# A nanobody against an Lrp family regulator

The starting design was a 115-residue nanobody, modelled against a DNA-binding Lrp family transcriptional regulator from Phyllobacterium. The target sequence may represent one domain of that protein.

Target sequence: MKPVFLQLQCAPGKTYEVAKTLFEREIVSELYSTSGEFDLLAKIYIPEDQDIGKFININVLDIAGIARSLTTLTFTAF

Starting nanobody: QVQLQESGGGLVQAGGSLRLSCAASGSVFSRGIMTWYRQAPGKQREWVATMYANGSTYYASSVEGRFTLSRDNAKNTVYLQMNSLKPEDTAVYYCNLLLFSDEYWGQGTQVTVSS

The predicted pose of the binder on its target:
């Protein structure tokens, strides 16, 4: 499986709650707080042949407190 | 040190069933992402099925409805129940564990489905 990286912008004061909920769902492999426009960076392995958008919607984007997301696909690990 | 050991492979006639096992030592499957892959001679490795730490499961379209993942946390073992086997299921089956950023592989178990 190859990772997908997801950046989340959280509503003001909601980053901790979003991070806790996401961690407890046990679907991310790594989760970091970040500086800049986004508040969280998640590394997610998505099953092959699955619709990436649907997987992310079902497992991540229903969490209250997420304002915006950016998904980055990967092709080659060096 | 994490080590994975597959078992349960063998020779079976088409339409038959096998159950593969993947036992882990040095870590707990329930904390990582477990995946079965298969590789037939001269072909690229193919994704078969994945189980997440929360127990959710996903299957390749070629095996959905015929293969089922399960786990026994007490034995630190994941199972792949393979029903209605076809000759095209013939391959070496590999167990894979993703734990944080680390990836671990078993040595594989041969499954041969005769027509």
């Amino acid at each position: 499986m190859k990772p997908v990286f997801l950046q989340l912008q959280c509503a003001p004061g909601k980053t901790y709650e979003v991070a806790k909920t996401l961690f407890e769902r046990e679907i991310v492999s790594e989760l970091y707080s970040t500086s800049g426009e986004f508040d969280l960076l998640a590394k997610i392995y998505i099953p092959e042949d699955q619709d990436i958008g649907k997987f992310i919607n079902i497992n991540v984007l229903d969490i209250a407190g997420i304002a915006r997301s950016l998904t980055t696909l990967t092709f080659t690990a060096f | 040190q994490v080590q994975l050991q597959e078992s349960g492979g063998g020779l079976v006639q088409a339409g038959g069933s096998l159950r593969l096992s993947c036992a882990a030592s040095g870590s707990v499957f329930s904390r990582g992402i477990m995946t079965w892959y298969r590789q037939a001679p001269g072909k690229q490795r193919e994704w078969v099925a994945t189980m997440y730490a929360n127990g959710s499961t996903y299957y390749a379209s070629s095996v959905e409805g015929r293969f089922t993942l399960s786990r026994d946390n007490a034995k630190n073992t994941v199972y792949l129940q393979m029903n209605s086997l076809k000759p095209e299921d013939t391959a070496v089956y590999y167990c894979n564990l993703l734990l944080f950023s680390d990836e671990y592989w078993g040595q594989g178990t041969q499954v041969t489905v005769s027509s």

Both chains are numbered sequentially, without an antibody numbering scheme. Nothing was measured in the laboratory: all structures and effects on binding were computed.

The binder sat mainly on target loops, with CDR2 supplying much of the contact. Its Y52 lay against the target's I27, Y45, P47 and F55 and hydrogen-bonded to the Y45 backbone, while Y58 covered the target's P47, Q50 and F55. Binder T50 and A53 rested on target M1 and E26, respectively, and N54 hydrogen-bonded to the backbone of target R25.

From either side, I33 of CDR1 and L98 of CDR3 met the target's Y45. The framework also took part, with Y37 bonding to the backbone of target M1 and W47 lying along target P47, E48 and D49.

Each step applied changes to the reference, meaning the best design up to that point. Changes always name binder residues.

## The aromatic face of CDR2

Step 1 introduced T50L/Y52L, replacing the threonine beside target M1 and the tyrosine that spanned target I27, Y45, P47 and F55. Carrying these changes, the binder was predicted to interact far more weakly than the reference. No reliable pose emerged. Leucine has neither a flat ring nor a hydroxyl, so it may have substituted poorly for Y52, although crowding at position 50 was also possible.

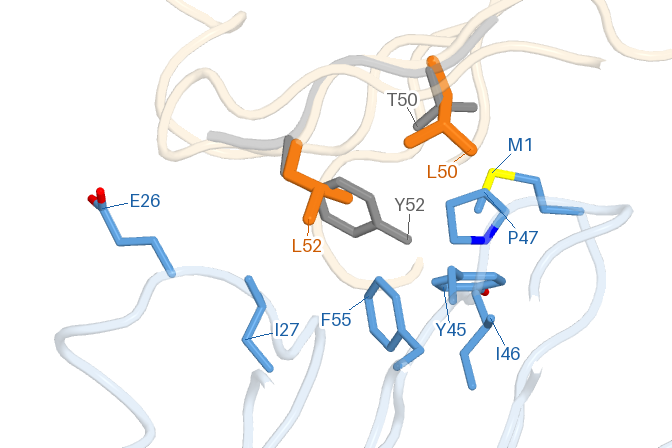
T50L/Y52L laid onto the reference pose near target M1, I27, Y45, P47 and F55, with old side chains gray, new ones orange and target residues blue. These views use one predicted model apiece and draw its polar contacts as dashes; the text goes by what most predictions agree on, which may be fewer bonds.

Step 2 combined T50Y/Y52S/Y58S/S101D. Besides T50 and Y52, it altered Y58, which covered target P47, Q50 and F55, and S101, which grazed target E30 and K43. The computed consequence was much worse binding, again without a dependable pose. Serines probably could not replace the surface of two aromatic rings, but four simultaneous changes left the cause unresolved.

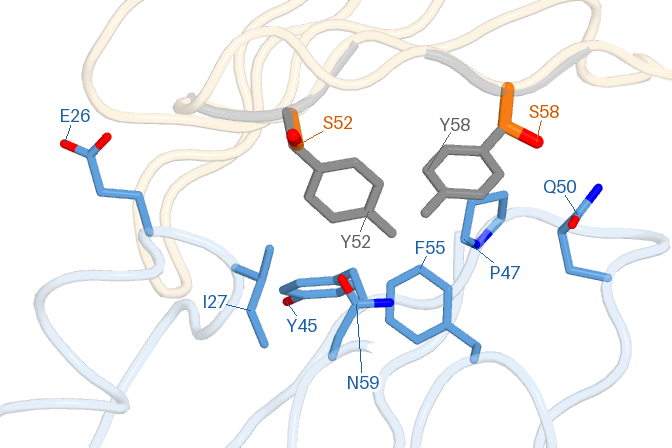
Y52S and Y58S laid onto the reference pose near target I27, Y45, P47, Q50 and F55.

## The rim around target E26 and N59

Step 3 made S30R/S56N, at two serines with no steady hold on the target. With these applied, predicted binding persisted about unchanged, and the reference stayed. R30 formed a salt bridge with target E26, and N56 just reached target N59. An exposed ion pair may gain little, because both charges give up favorable contacts with water.

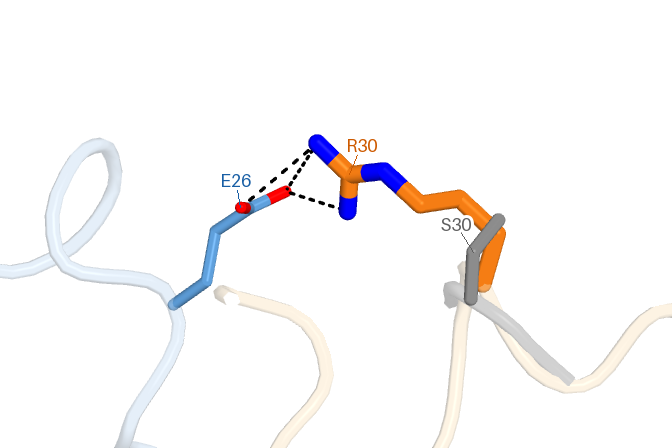
S30R beside target E26.

Step 4 tried A53P/S56Q, changing the alanine against target E26 and the same unengaged S56. For this binder, the pair was predicted to help binding, and it became the reference. P53 still rested on E26, while Q56 hydrogen-bonded to target N59. Glutamine reaches one methylene farther than asparagine, and proline restricts the backbone, so either better reach or a steadier loop could have accounted for the gain.

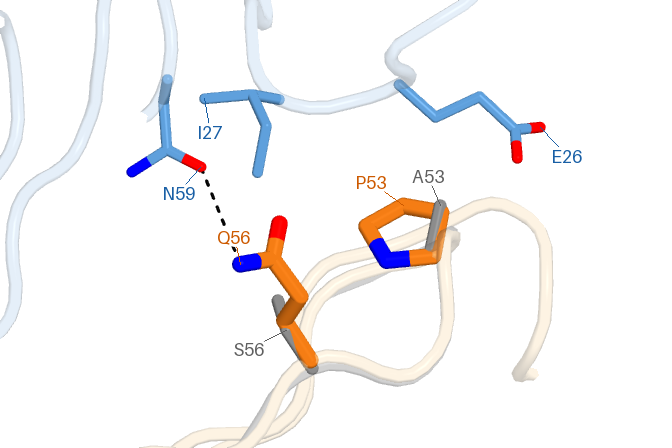
A53P and S56Q with target E26, I27 and N59.

Step 5 made N54R/Y58F, where N54 had bonded to the backbone of target R25 and Y58 had covered target P47, Q50 and F55. Set against the reference, the variant was inferior in predicted binding and was dropped. F58 kept the same partners. R54 bonded instead to the backbone of target E24 and engaged E26, while binder Y52 lost contact with target F55. The longer arginine may have shifted the loop, though the missing hydroxyl at 58 could also have mattered.

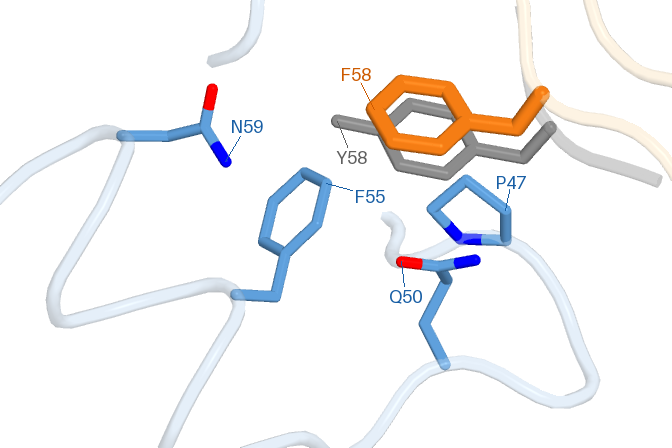
Y58F with target P47, Q50, F55 and N59.

## Around target M1 and Y45

Step 6 introduced T50S/L98I. T50 had rested on target M1, and L98 in this reference touched both M1 and Y45 of the target. Carrying the pair, the binder formed a stronger modelled interaction and became the reference. S50 only brushed M1, and I98 kept both partners. These contacts did not explain the gain, although branched isoleucine may have suited the local backbone better.

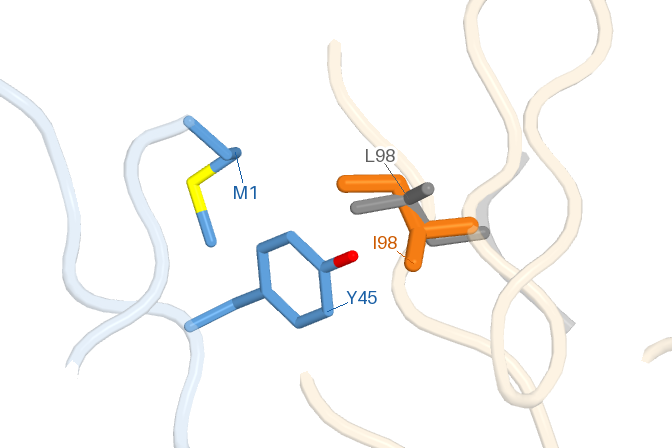
L98I with target M1 and Y45.

Step 7 made S50Y/Y52W, at the serine brushing target M1 and the tyrosine lying on target I27, P47 and F55. Predicted binding worsened sharply, no credible pose was found, and the variant was discarded. Two enlarged side chains so close together probably exceeded the available space. Tryptophan also lacks tyrosine's hydroxyl, despite being aromatic.

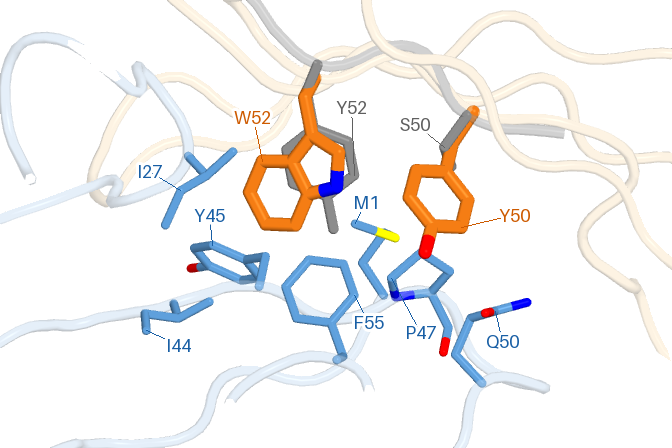
S50Y/Y52W laid onto the reference pose near target M1, I27, Y45, P47 and F55.

Step 8 combined S30R/G32S/I33L/F100L. S30 and G32 had no lasting target contacts, I33 lay on target Y45, and F100 grazed target S29 and Y45. When these changes were applied, predicted binding strengthened, and all four were carried forward.

R30 again formed a salt bridge with target E26, L33 kept the Y45 contact, and S32 remained unengaged. L100 lightly touched target S29, E30, K43 and Y45, and the bond from binder Q56 to target N59, which had lapsed, returned. Since S30R had earlier been part of a neutral pair, the salt bridge could not simply be given the credit.

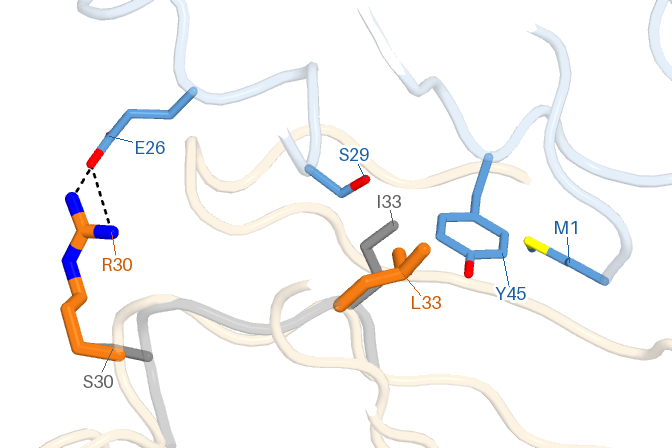
S30R and I33L with target M1, E26, S29 and Y45.

Step 9 tried T35W/Q56W. T35 had scarcely reached target M1, and Q56 had been bonded to target N59. For this binder, the tryptophans were predicted to hinder binding severely, and neither was kept.

W35 pressed on target M1, Y45, I46 and P47, W56 lay on target I27 and N59, and binder I98 gained contact with M1. However, Q56's hydrogen bond disappeared, along with two from the framework: Y37 to the backbone of target M1, and the S61 backbone to target D49. The added bulk probably wedged the framework away, so that more contact made a poorer fit.

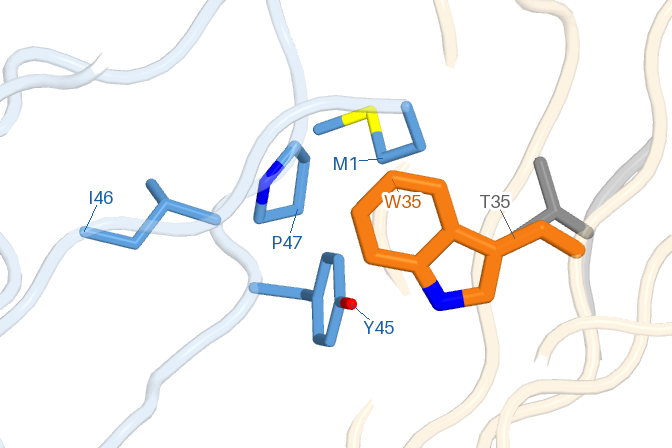
T35W with target M1, Y45, I46 and P47.

## The CDR2 turn and its neighbors

Step 10 made Y52L/P53R. Y52 had supplied its ring contacts and its bond to the backbone of target Y45, while P53 now only skimmed target E26. Against the reference, the variant's computed binding was far inferior, with no trustworthy pose. Any attraction between arginine and E26 apparently could not offset the removal of the tyrosine and proline.

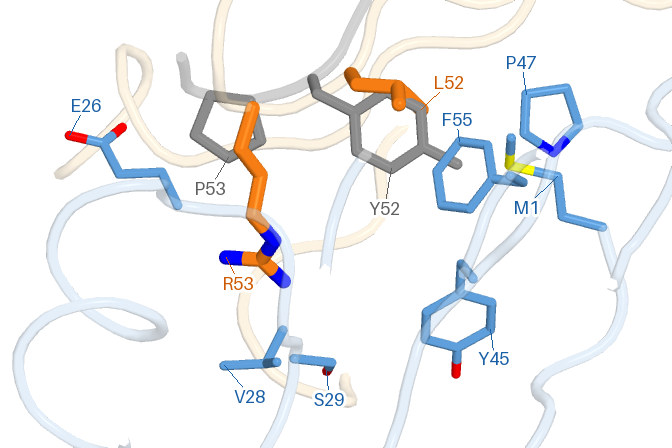
Y52L/P53R with target E26, Y45, P47 and F55.

Step 11 changed the same two residues with Y52F/P53F. Carrying these phenylalanines, the binder was expected to bind far more weakly, so the reference stood. F52 still covered target I27, P47 and F55 but could not bond to the Y45 backbone. F53 lay on target E26, and binder R31, S50 and S101 gained contacts with target F23, P47 and S29, respectively. The result suggested that the tyrosine hydroxyl mattered, although the loss of proline could also have been responsible.

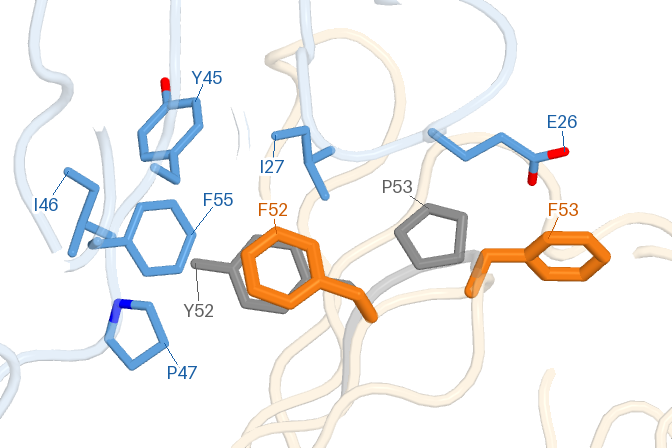
Y52F/P53F with target E26, I27, Y45, P47 and F55.

Step 12 introduced S50A/P53N, at residues lightly touching target M1 and E26, respectively. Binding worsened in the model, and the pair was rejected. A50 still brushed M1, N53 hydrogen-bonded to E26, and binder R31 and S101 picked up target F23 and E30. These added contacts did not explain a decline, but a loop loosened by losing proline might have.

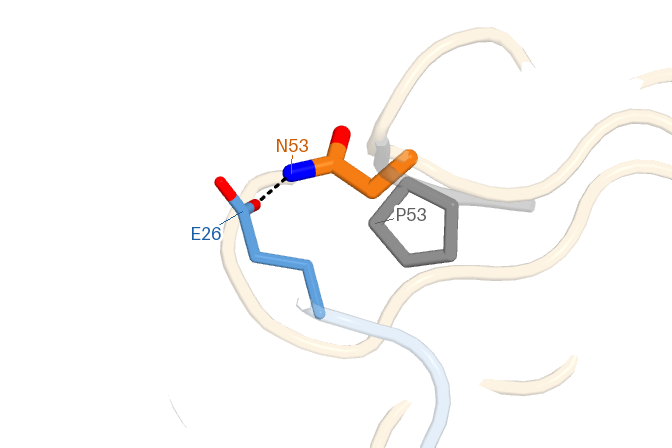
P53N beside target E26.

Step 13 combined R30Y/L33S/Y52L/Y58T. The old residues had provided the salt bridge to target E26, a contact with target Y45, and both rings over target P47 and F55. With these changes applied, predicted binding weakened greatly, and the reference stayed. No pose was convincing, probably because several supports had been removed together.

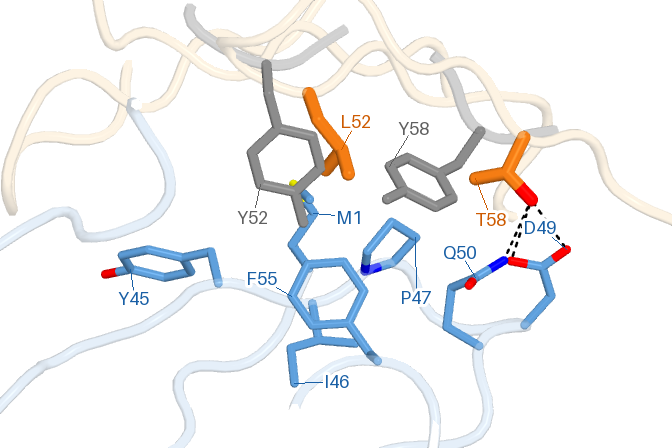
Y52L and Y58T with target Y45, P47, Q50 and F55.

## CDR2 together with CDR3

Step 14 made P53A/N54S/I98L/S101P. On the target, P53 had skimmed E26, N54 had bonded to the R25 backbone, I98 had rested on Y45, and S101 had grazed E30 and K43. For this binder, the set was predicted to hinder binding greatly, and it yielded no reliable pose. Y52 was intact, so that tyrosine alone was insufficient. Altered shapes in both loops may have been to blame.

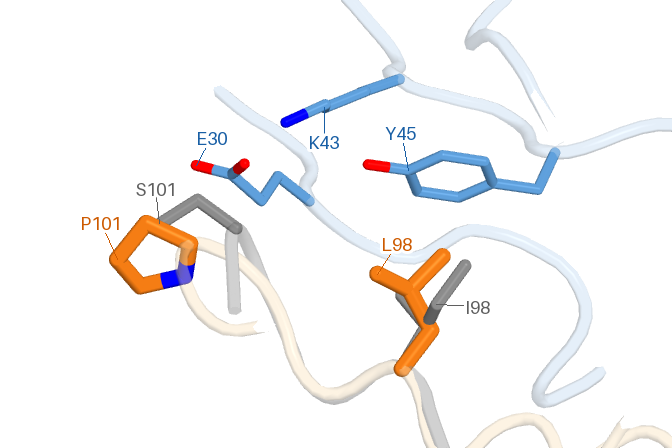
I98L and S101P laid onto the reference pose near target E30, K43 and Y45.

Step 15 tried S50Y/Y52I, again replacing the serine near target M1 and the tyrosine bonded to target Y45. Compared with the reference, the variant was far inferior in predicted binding and could not be placed with confidence. A ring at 50 apparently did not compensate for one removed at 52. Tyrosine at 50 had never been tried with Y52 intact, so its own effect remained uncertain.

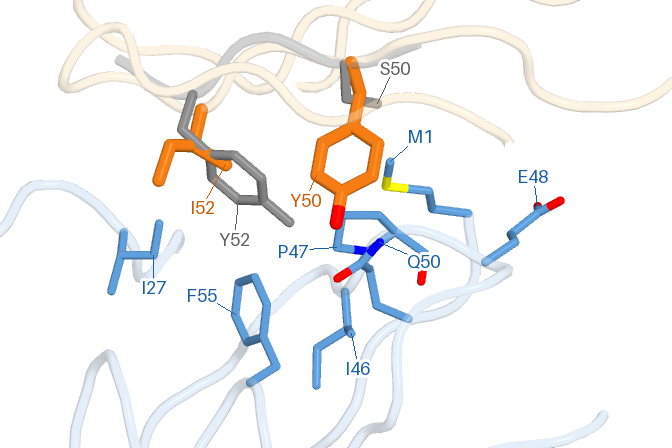
S50Y/Y52I laid onto the reference pose near target M1, I27, P47 and F55.

Step 16 introduced S50V/L99F, where S50 had brushed target M1 and L99 had no steady partner on the target. Carrying both, the binder formed a stronger predicted interaction and became the reference. V50 fitted against target M1 and P47, and binder N54 gained contact with target E26. Valine plausibly filled a small nonpolar space without crowding it. F99 stayed clear of the target but may have contributed by shaping CDR3.

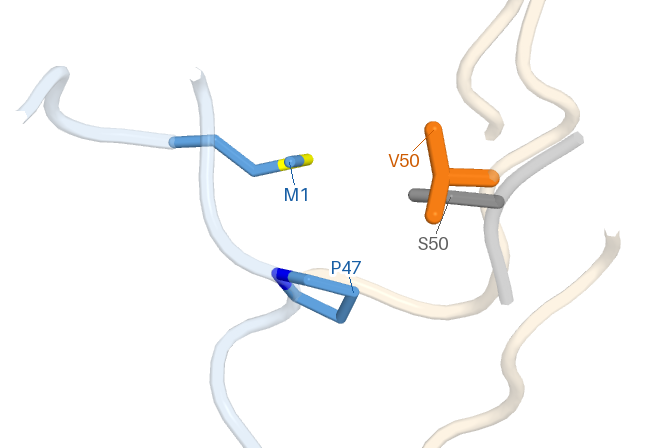
S50V with target M1 and P47.

Step 17 made P53A/F99L, restoring two starting residues. P53 had lightly touched target E26, and F99 had made no lasting target contact. Computed binding worsened greatly, and the reference was retained. A53 still skimmed E26, L99 remained unengaged, and binder R31 gained contact with target F23. So small a difference in contacts did not explain the loss, which suggested that P53, F99 or both helped hold the loops in shape.

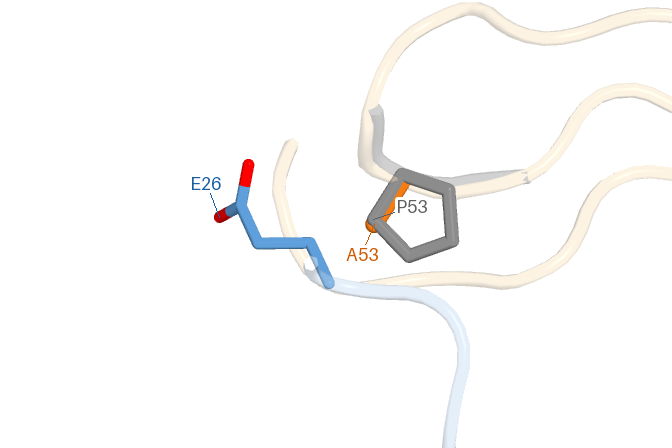
P53A beside target E26.

## The resulting complex

The best design came from step 16. It carried S30R/G32S/I33L/T50V/A53P/S56Q/L98I/L99F/F100L, had a confidently modelled interface, and was predicted to bind far better than the start.

Final nanobody: QVQLQESGGGLVQAGGSLRLSCAASGSVFRRSLMTWYRQAPGKQREWVAVMYPNGQTYYASSVEGRFTLSRDNAKNTVYLQMNSLKPEDTAVYYCNLIFLSDEYWGQGTQVTVSS

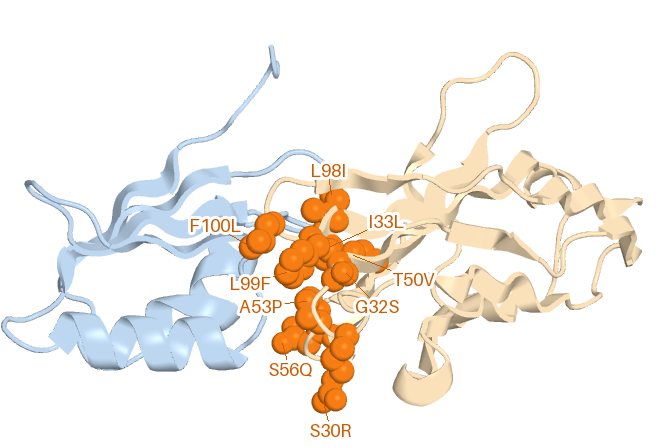
The whole final complex, with the target pale blue, the binder pale orange and side chains that differ from the start as orange spheres.

## What the target asks of a binder

The predictions favored two tyrosines over the target's P47 and F55. Binder Y52 also covered target I27 and bonded to the Y45 backbone, while Y58 reached target Q50. Every variant replacing Y52 fared far worse, although each carried other changes too.

Around these rings, the models preferred modest nonpolar side chains: valine at 50 against target M1 and P47, and leucine at 33 and isoleucine at 98 against target Y45. At the polar rim, they favored N54 for the backbone of target R25 and Q56 for target N59. R30 could pair with target E26, but its own benefit was unproven. P53 and F99 appeared worth keeping despite little or no direct contact.

The framework also carried the interface, through W47 on target M1 and P47 to D49, Y37 bonded to the M1 backbone, and the S61 backbone bonded to D49. The predictions argued against bulky rings at 35, 50 and 56, against replacing Y52 or P53, and against adding contact at the expense of these hydrogen bonds.